Interviewer: The target is an Asp23/Gls24 family envelope stress response protein from Pseudonocardiaceae. Its site spans helices, nearby loops and a short stretch of strand.

The target sequence is: MEPAEHVEPAERVEAALLAHPSVARLHGGFASYLPGRRVDGVRLTDRTAVSVVLRAGRPIPEVVEELRAAVREVAGPAPVDITVADLEDL

The starting binder, a nanobody, is: QVQLVESGGGLVQAGGSLRLSCAASGFTFGDRGLAWFRRAPGKEREFVAAILIEYGVAFYTDSVKGRFTISRDHAKNTVSLQMNSLRPEDTAVYYCATREGKRGPLYWGQGTRVTVSA

Here is the predicted structure of the unmutated complex.
Amino acid sequence: MEPAEHVEPAERVEAALLAHPSVARLHGGFASYLPGRRVDGVRLTDRTAVSVVLRAGRPIPEVVEELRAAVREVAGPAPVDITVADLEDL
Amino acid sequence: QVQLVESGGGLVQAGGSLRLSCAASGFTFGDRGLAWFRRAPGKEREFVAAILIEYGVAFYTDSVKGRFTISRDHAKNTVSLQMNSLRPEDTAVYYCATREGKRGPLYWGQGTRVTVSA
């Protein structure tokens, strides 16, 4: 019997952000704590807060709106706050 | 050498359908995520759809929901984008992209052109 199709909400948000090629990594200014694991840069309360480091090369507002759409799809109706903590040169 | 190759683009009338494919060369997608982006004439790339292959979860930008479906073909090491009810504003070069791990290099395809005529 396979137990393992459970995906925690914070892990879904992490995966959705990392699926975007302009995201270099999540930033560890805050985190979600799960059994046996930490997800940096995601906090789920009555809002979904995320913090990312982006790769340079695209207009930041366009990337941010793309990330907001991706997070909304996996995190439900809560408002999404996106912090761009740093920009990594190409 | 790692490459992504898009295919399936072409000219189609509004209301029509196309199916795009993204094939990996030099590695297997496995548990990776894959995203489709598009660049319309005179605009920057915009996100279209992504699939989280390990989790079986797909998500889409608002303008394509209900019309586009992203899926994986496990037998062929490809990810597809089925595009139905196409509109002239869907005209763009479509790119697939993936990363290796949480911090790995980005791989982009060369793009496949989709033109939707009125």
């Amino acid at each position: 019997m396979e137990p393992a199709e459970h995906v925690e909400p914070a892990e879904r948000v992490e995966a959705a952000l990392l699926a975007h090629p302009s995201v270099a990594r999540l930033h560890g200014g805050f985190a979600s704590y799960l059994p046996g694991r930490r997800v940096d840069g995601v906090r789920l309360t009555d809002r979904t807060a995320v913090s990312v480091v982006l790769r340079a090369g695209r207009p930041i507002p366009e990337v941010v709106e793309e990330l907001r759409a991706a997070v909304r799809e996996v995190a439900g109706p809560a408002p999404v706050d996106i912090t761009v903590a740093d920009l990594e040169d190409l | 050498q790692v490459q992504l190759v898009e295919s399936g683009g072409g000219l189609v009338q509004a209301g029509g359908s196309l199916r795009l494919s993204c094939a990996a060369s030099g590695f297997t997608f496995g548990d990776r995520g894959l995203a489709w982006f598009r660049r319309a004439p005179g605009k920057e790339r915009e996100f279209v759809a992504a699939i989280l292959i390990e989790y079986g979860v797909a998500f889409y930008t608002d303008s394509v929901k209900g019309r586009f479906t992203i899926s994986r073909d496990h037998a062929k090491n490809t990810v597809s984008l089925q595009m139905n009810s196409l509109r002239p504003e869907d005209t763009a070069v479509y790119y697939c992209a993936t990363r290796e791990g949480k911090r790995g290099p980005l791989y982009w395809g060369q793009g496949t052109r989709v033109t939707v005529s009125a």

How should we read the results?

Designer: The structures are computed, so every effect on binding is a prediction rather than a measurement. Numbering runs sequentially along each chain. All replacements are in the binder, and each mutant is compared with the baseline, the best design so far.

Interviewer: Consider tryptophan in place of Leu106, in CDR3. Does it raise, lower or preserve binding?

Designer: It is predicted to preserve it. Leucine rests against target Pro21 and Arg55, while tryptophan keeps only Pro21. Binder Gly104 loses its backbone hydrogen bond to Arg55, but binder Lys102 gains packing on target Glu14, perhaps compensating. Leucine stays.

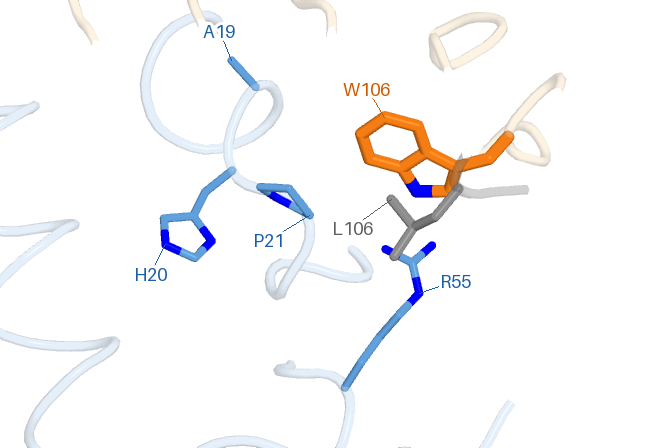
Tryptophan (orange) in place of Leu106 (gray), with target Pro21 and Arg55 in blue. The close-ups each come from a single predicted structure, whose polar contacts are dashed; some don't hold up in repeat predictions, and the text doesn't count them.

Interviewer: Tell me whether lysine in place of Phe59, in CDR2, leaves binding better or worse.

Designer: Worse, by prediction. Phenylalanine covers Ala16, Ala70, Glu73 and Val74 on the target's helices, and the mutant has no reliable bound position. This largely nonpolar patch probably suits a ring better than a charge.

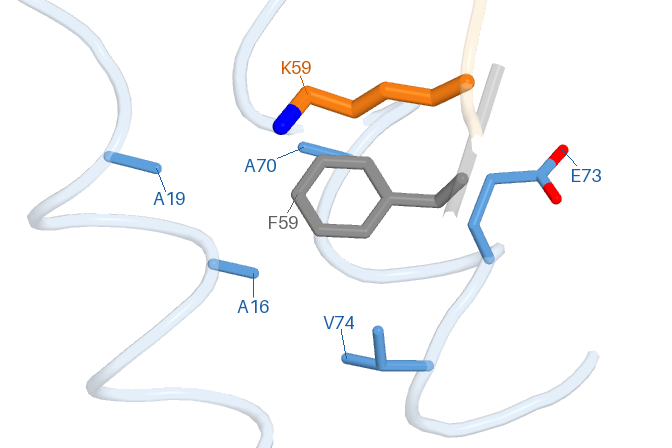
Lysine in place of Phe59, with target Ala16, Ala70, Glu73 and Val74.

Interviewer: Does tyrosine in place of Lys102, in CDR3, reduce binding?

Designer: Yes, predicted binding falls. Lysine forms a salt bridge with target Glu14 and touches Leu18, although it lies near the like-charged Arg37. The mutant's placement is uncertain, but losing the salt bridge is a plausible cause.

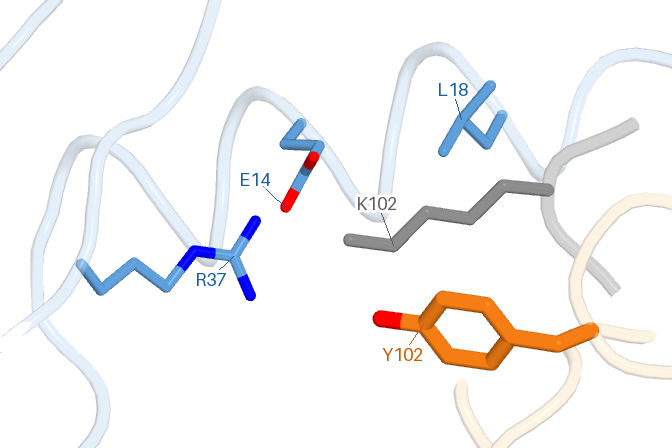
Tyrosine in place of Lys102, overlaid on the baseline pose, with target Glu14, Leu18 and Arg37.

Interviewer: True or false: with isoleucine in place of Gly104, also in CDR3, the mutant binds less tightly.

Designer: True, as modelled. Glycine's backbone hydrogen-bonds to target Arg55, and no dependable complex emerges with isoleucine. A branched side chain may crowd the loop or restrict its shape.

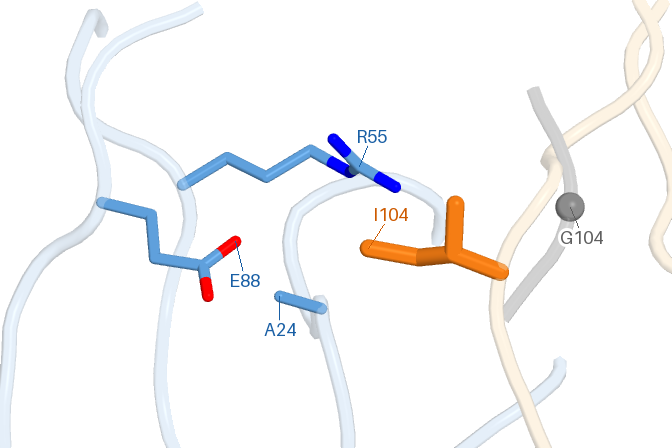
Isoleucine in place of Gly104, with target Ala24, Arg55 and Glu88.

Interviewer: How does aspartate in place of Arg99, in CDR3, affect the bound state?

Designer: It is predicted to destabilise it. Arginine lies against target Leu18 and hydrogen-bonds to the backbone of Leu18, His20, Val23 and Ala24. The mutant cannot be placed with confidence, perhaps because aspartate's short side chain cannot donate those bonds.

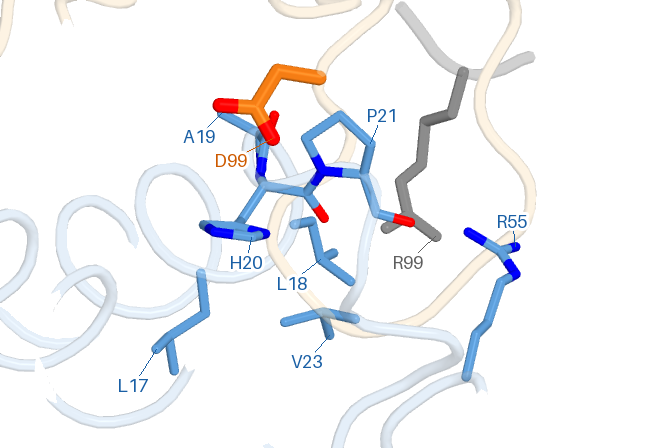
Aspartate in place of Arg99, overlaid on the baseline pose, with target Leu18, His20 and Val23.

Interviewer: Consider phenylalanine in place of Arg99. Does binding rise, fall or hold?

Designer: It is expected to fall, and the binding geometry is unresolved. A ring offers bulk but no hydrogen-bond donors, which suggests that filling the space is insufficient.

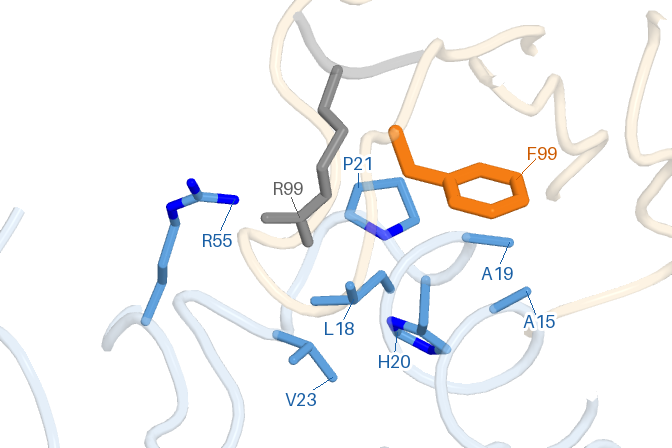
Phenylalanine in place of Arg99, overlaid on the baseline pose, with target Leu18, His20 and Val23.

Interviewer: Is binding better or worse with glutamate in place of Arg99?

Designer: Worse in the prediction, again without a trustworthy pose. An acid might seem attractive near target Arg55, but all three replacements remove arginine's donors, which apparently matter more than relieving charge repulsion.

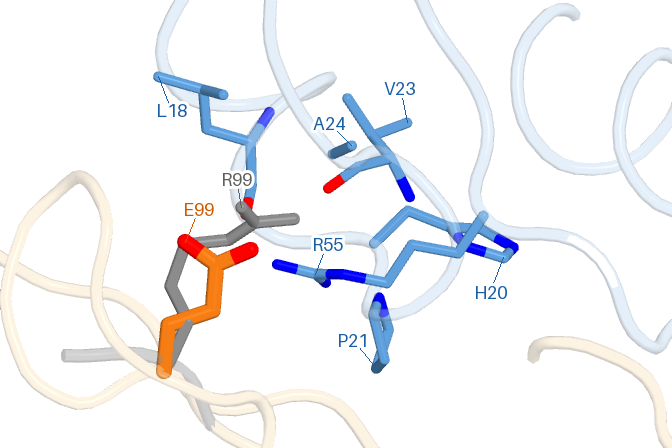
Glutamate in place of Arg99, overlaid on the baseline pose, with target Val23, Ala24 and Arg55.

Interviewer: Does valine in place of Leu52, in CDR2, reduce binding?

Designer: No, it increases predicted binding. Leucine touches target Ala15, whereas valine meets both Ala15 and Ala16. In the binder's framework, Phe37 gains contact with target Arg58, and Phe47 with target His20. The shorter side chain may let the surfaces settle closer. Valine joins the baseline.

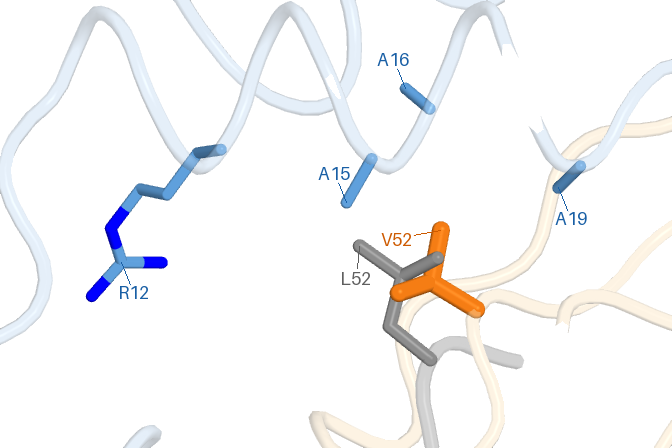
Valine in place of Leu52, with target Ala15 and Ala16.

Interviewer: True or false: asparagine in place of Ala58, in CDR2, loosens binding.

Designer: True, the modelled binding is weaker. Either residue only grazes target Glu73. Binder Phe37 loses its contact with target Arg58, while binder Arg99 gains a hydrogen bond to the target's Leu18 backbone. These mixed changes do not clearly explain the result.

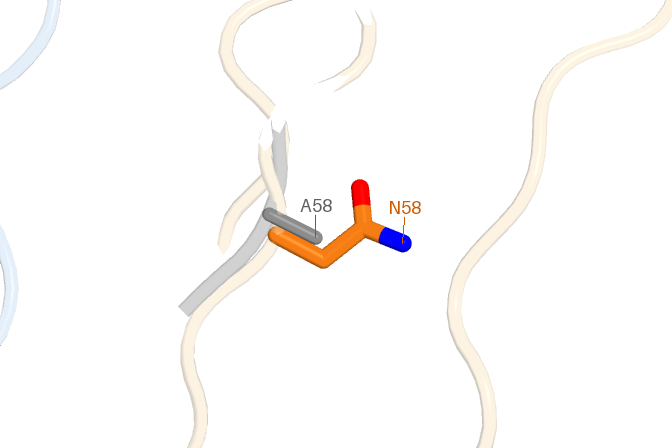
Asparagine in place of Ala58, with no target residue close enough to draw.

Interviewer: How would you characterise the impact of valine in place of Ala35, in CDR1?

Designer: The computed bound state is greatly destabilised. Alanine sits against target Pro21, and the mutant finds no convincing fit. There is probably no room for two extra methyl groups.

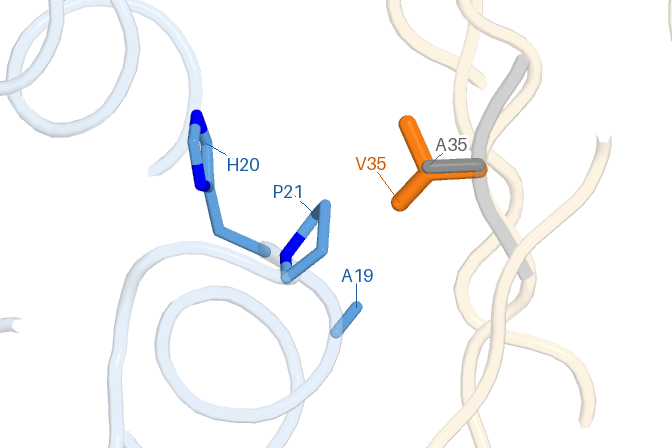
Valine in place of Ala35, with target Ala19, His20 and Pro21.

Interviewer: Consider glutamate in place of Arg103, in CDR3. Does it raise, lower or preserve binding?

Designer: It preserves predicted binding. Both side chains lie against target Arg25. Glutamate removes a pairing of like charges to no evident benefit, so charge seems to matter little here. Arginine stays.

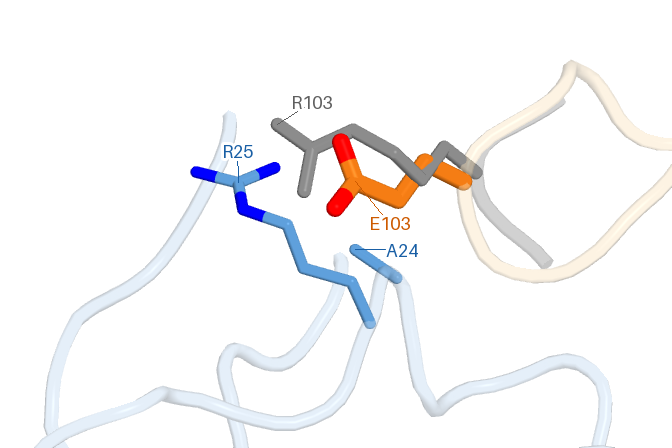
Glutamate in place of Arg103, with target Ala24 and Arg25.

Interviewer: Tell me whether methionine in place of Tyr55, in CDR2, makes binding better or worse.

Designer: Better, as computed. Packing shifts from target Val7, in a loop, to Arg12, in a helix. Binder Lys65 loses its salt bridge with target Glu73, while binder Lys102 no longer sits near the like charge of target Arg37. Flexible methionine may fit the helix more closely, and it is carried forward.

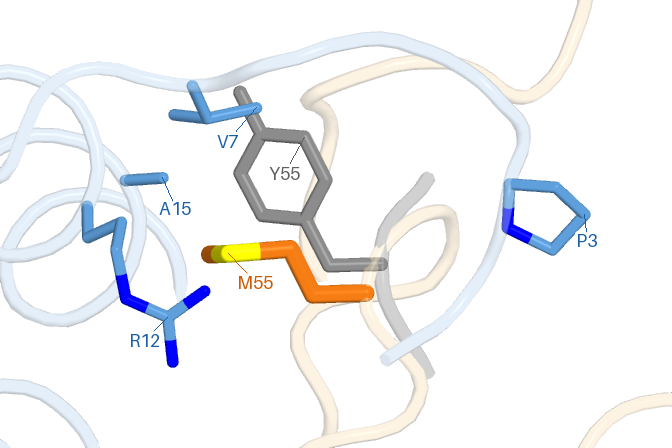
Methionine in place of Tyr55, with target Val7, Arg12 and Ala15.

Interviewer: Does tyrosine in place of Phe59 reduce binding?

Designer: No, binding is predicted to increase. The ring keeps target Ala16 and Ala70, gives up packing on Ala19 and Glu73, and adds hydrogen bonds to the backbone of Ala16 and His20. Unlike lysine, tyrosine supplies a polar group while keeping the aromatic surface, which likely explains the gain. It enters the baseline.

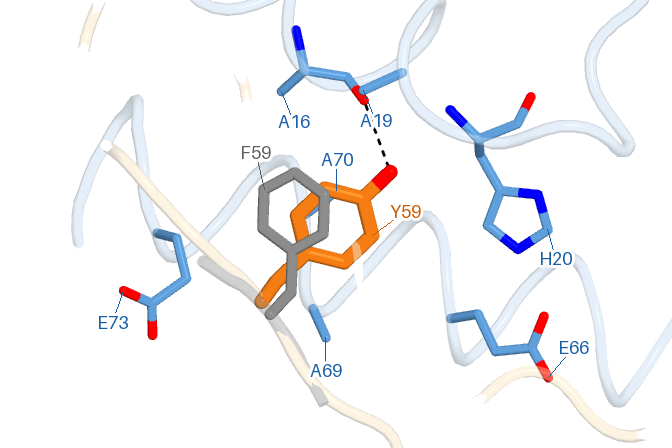
Tyrosine in place of Phe59, with target Ala16, His20 and Ala70.

Interviewer: True or false: isoleucine in place of Val57, in CDR2, weakens binding.

Designer: False; the mutant is expected to bind more tightly. Valine touches only target Val74, while isoleucine also reaches Arg12 and Ala16. Binder Met55 trades packing on Arg12 for a backbone hydrogen bond to it, binder Val52 loses Ala16, and binder Tyr59 loses its bond to target His20. The wider nonpolar coverage seems to outweigh those losses, and this becomes the baseline.

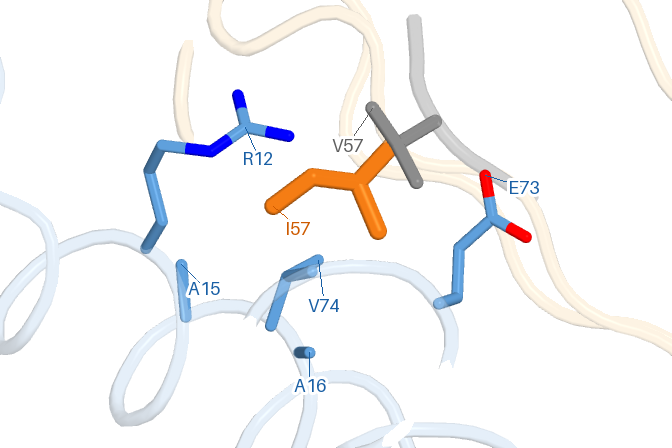
Isoleucine in place of Val57, with target Arg12, Ala16 and Val74.

Interviewer: What does arginine in place of Ala58 do to the bound state?

Designer: Its predicted stability is about the same. Like alanine, arginine hardly meets target Glu73, and no salt bridge appears. Alanine stays.

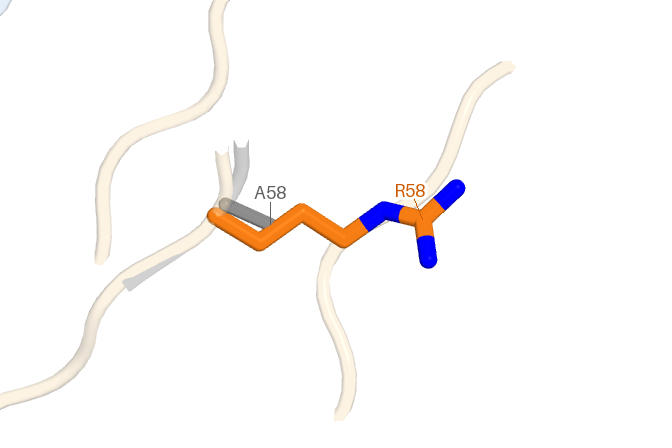
Arginine in place of Ala58, with no target residue near enough to show.

Interviewer: Consider methionine in place of Ala58. Does binding rise, fall or hold?

Designer: It holds in the prediction. Contact with target Glu73 remains marginal, so the longer side chain apparently finds nothing to grip. The baseline is unchanged.

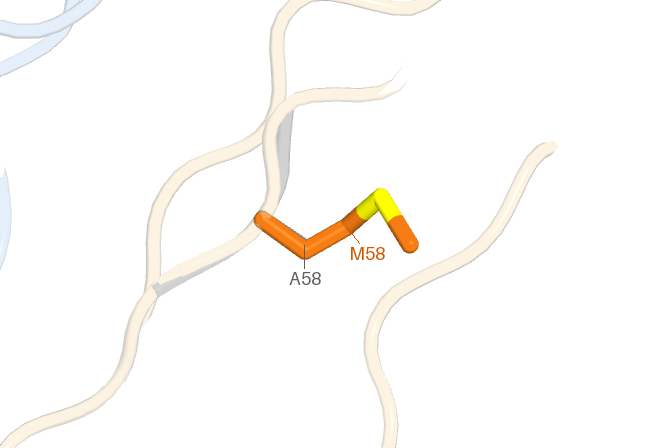
Methionine in place of Ala58, with no target residue within drawing range.

Interviewer: Which design is best overall?

Designer: The one combining Val52, Met55, Ile57 and Tyr59, which is predicted to bind far better than the start.

Its sequence is: QVQLVESGGGLVQAGGSLRLSCAASGFTFGDRGLAWFRRAPGKEREFVAAIVIEMGIAYYTDSVKGRFTISRDHAKNTVSLQMNSLRPEDTAVYYCATREGKRGPLYWGQGTRVTVSA

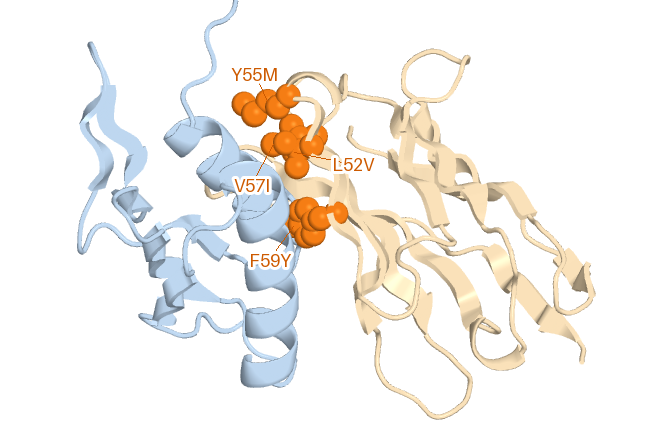
The final complex, with the target pale blue, the binder pale orange and side chains that differ from the start as orange spheres.

Interviewer: What does this target want from a binder?

Designer: The predictions favor a closely fitted, mostly nonpolar CDR2 against the target's helices: compact valine at 52, flexible methionine at 55, isoleucine at 57, and at 59 a ring that can also hydrogen-bond to backbone. Around target Pro21, they favor a small residue at binder position 35, alongside Phe37, Leu106 and Trp108. In CDR3, they favor Arg99 for bonding to the target's backbone, Lys102 for pairing with target Glu14, and Gly104 beside target Arg55.

They argue against branched bulk at binder positions 35 and 104, acids or phenylalanine at 99, tyrosine at 102, lysine at 59 and asparagine at 58. Long side chains at 58, charge reversal at 103 and tryptophan at 106 bring no predicted gain.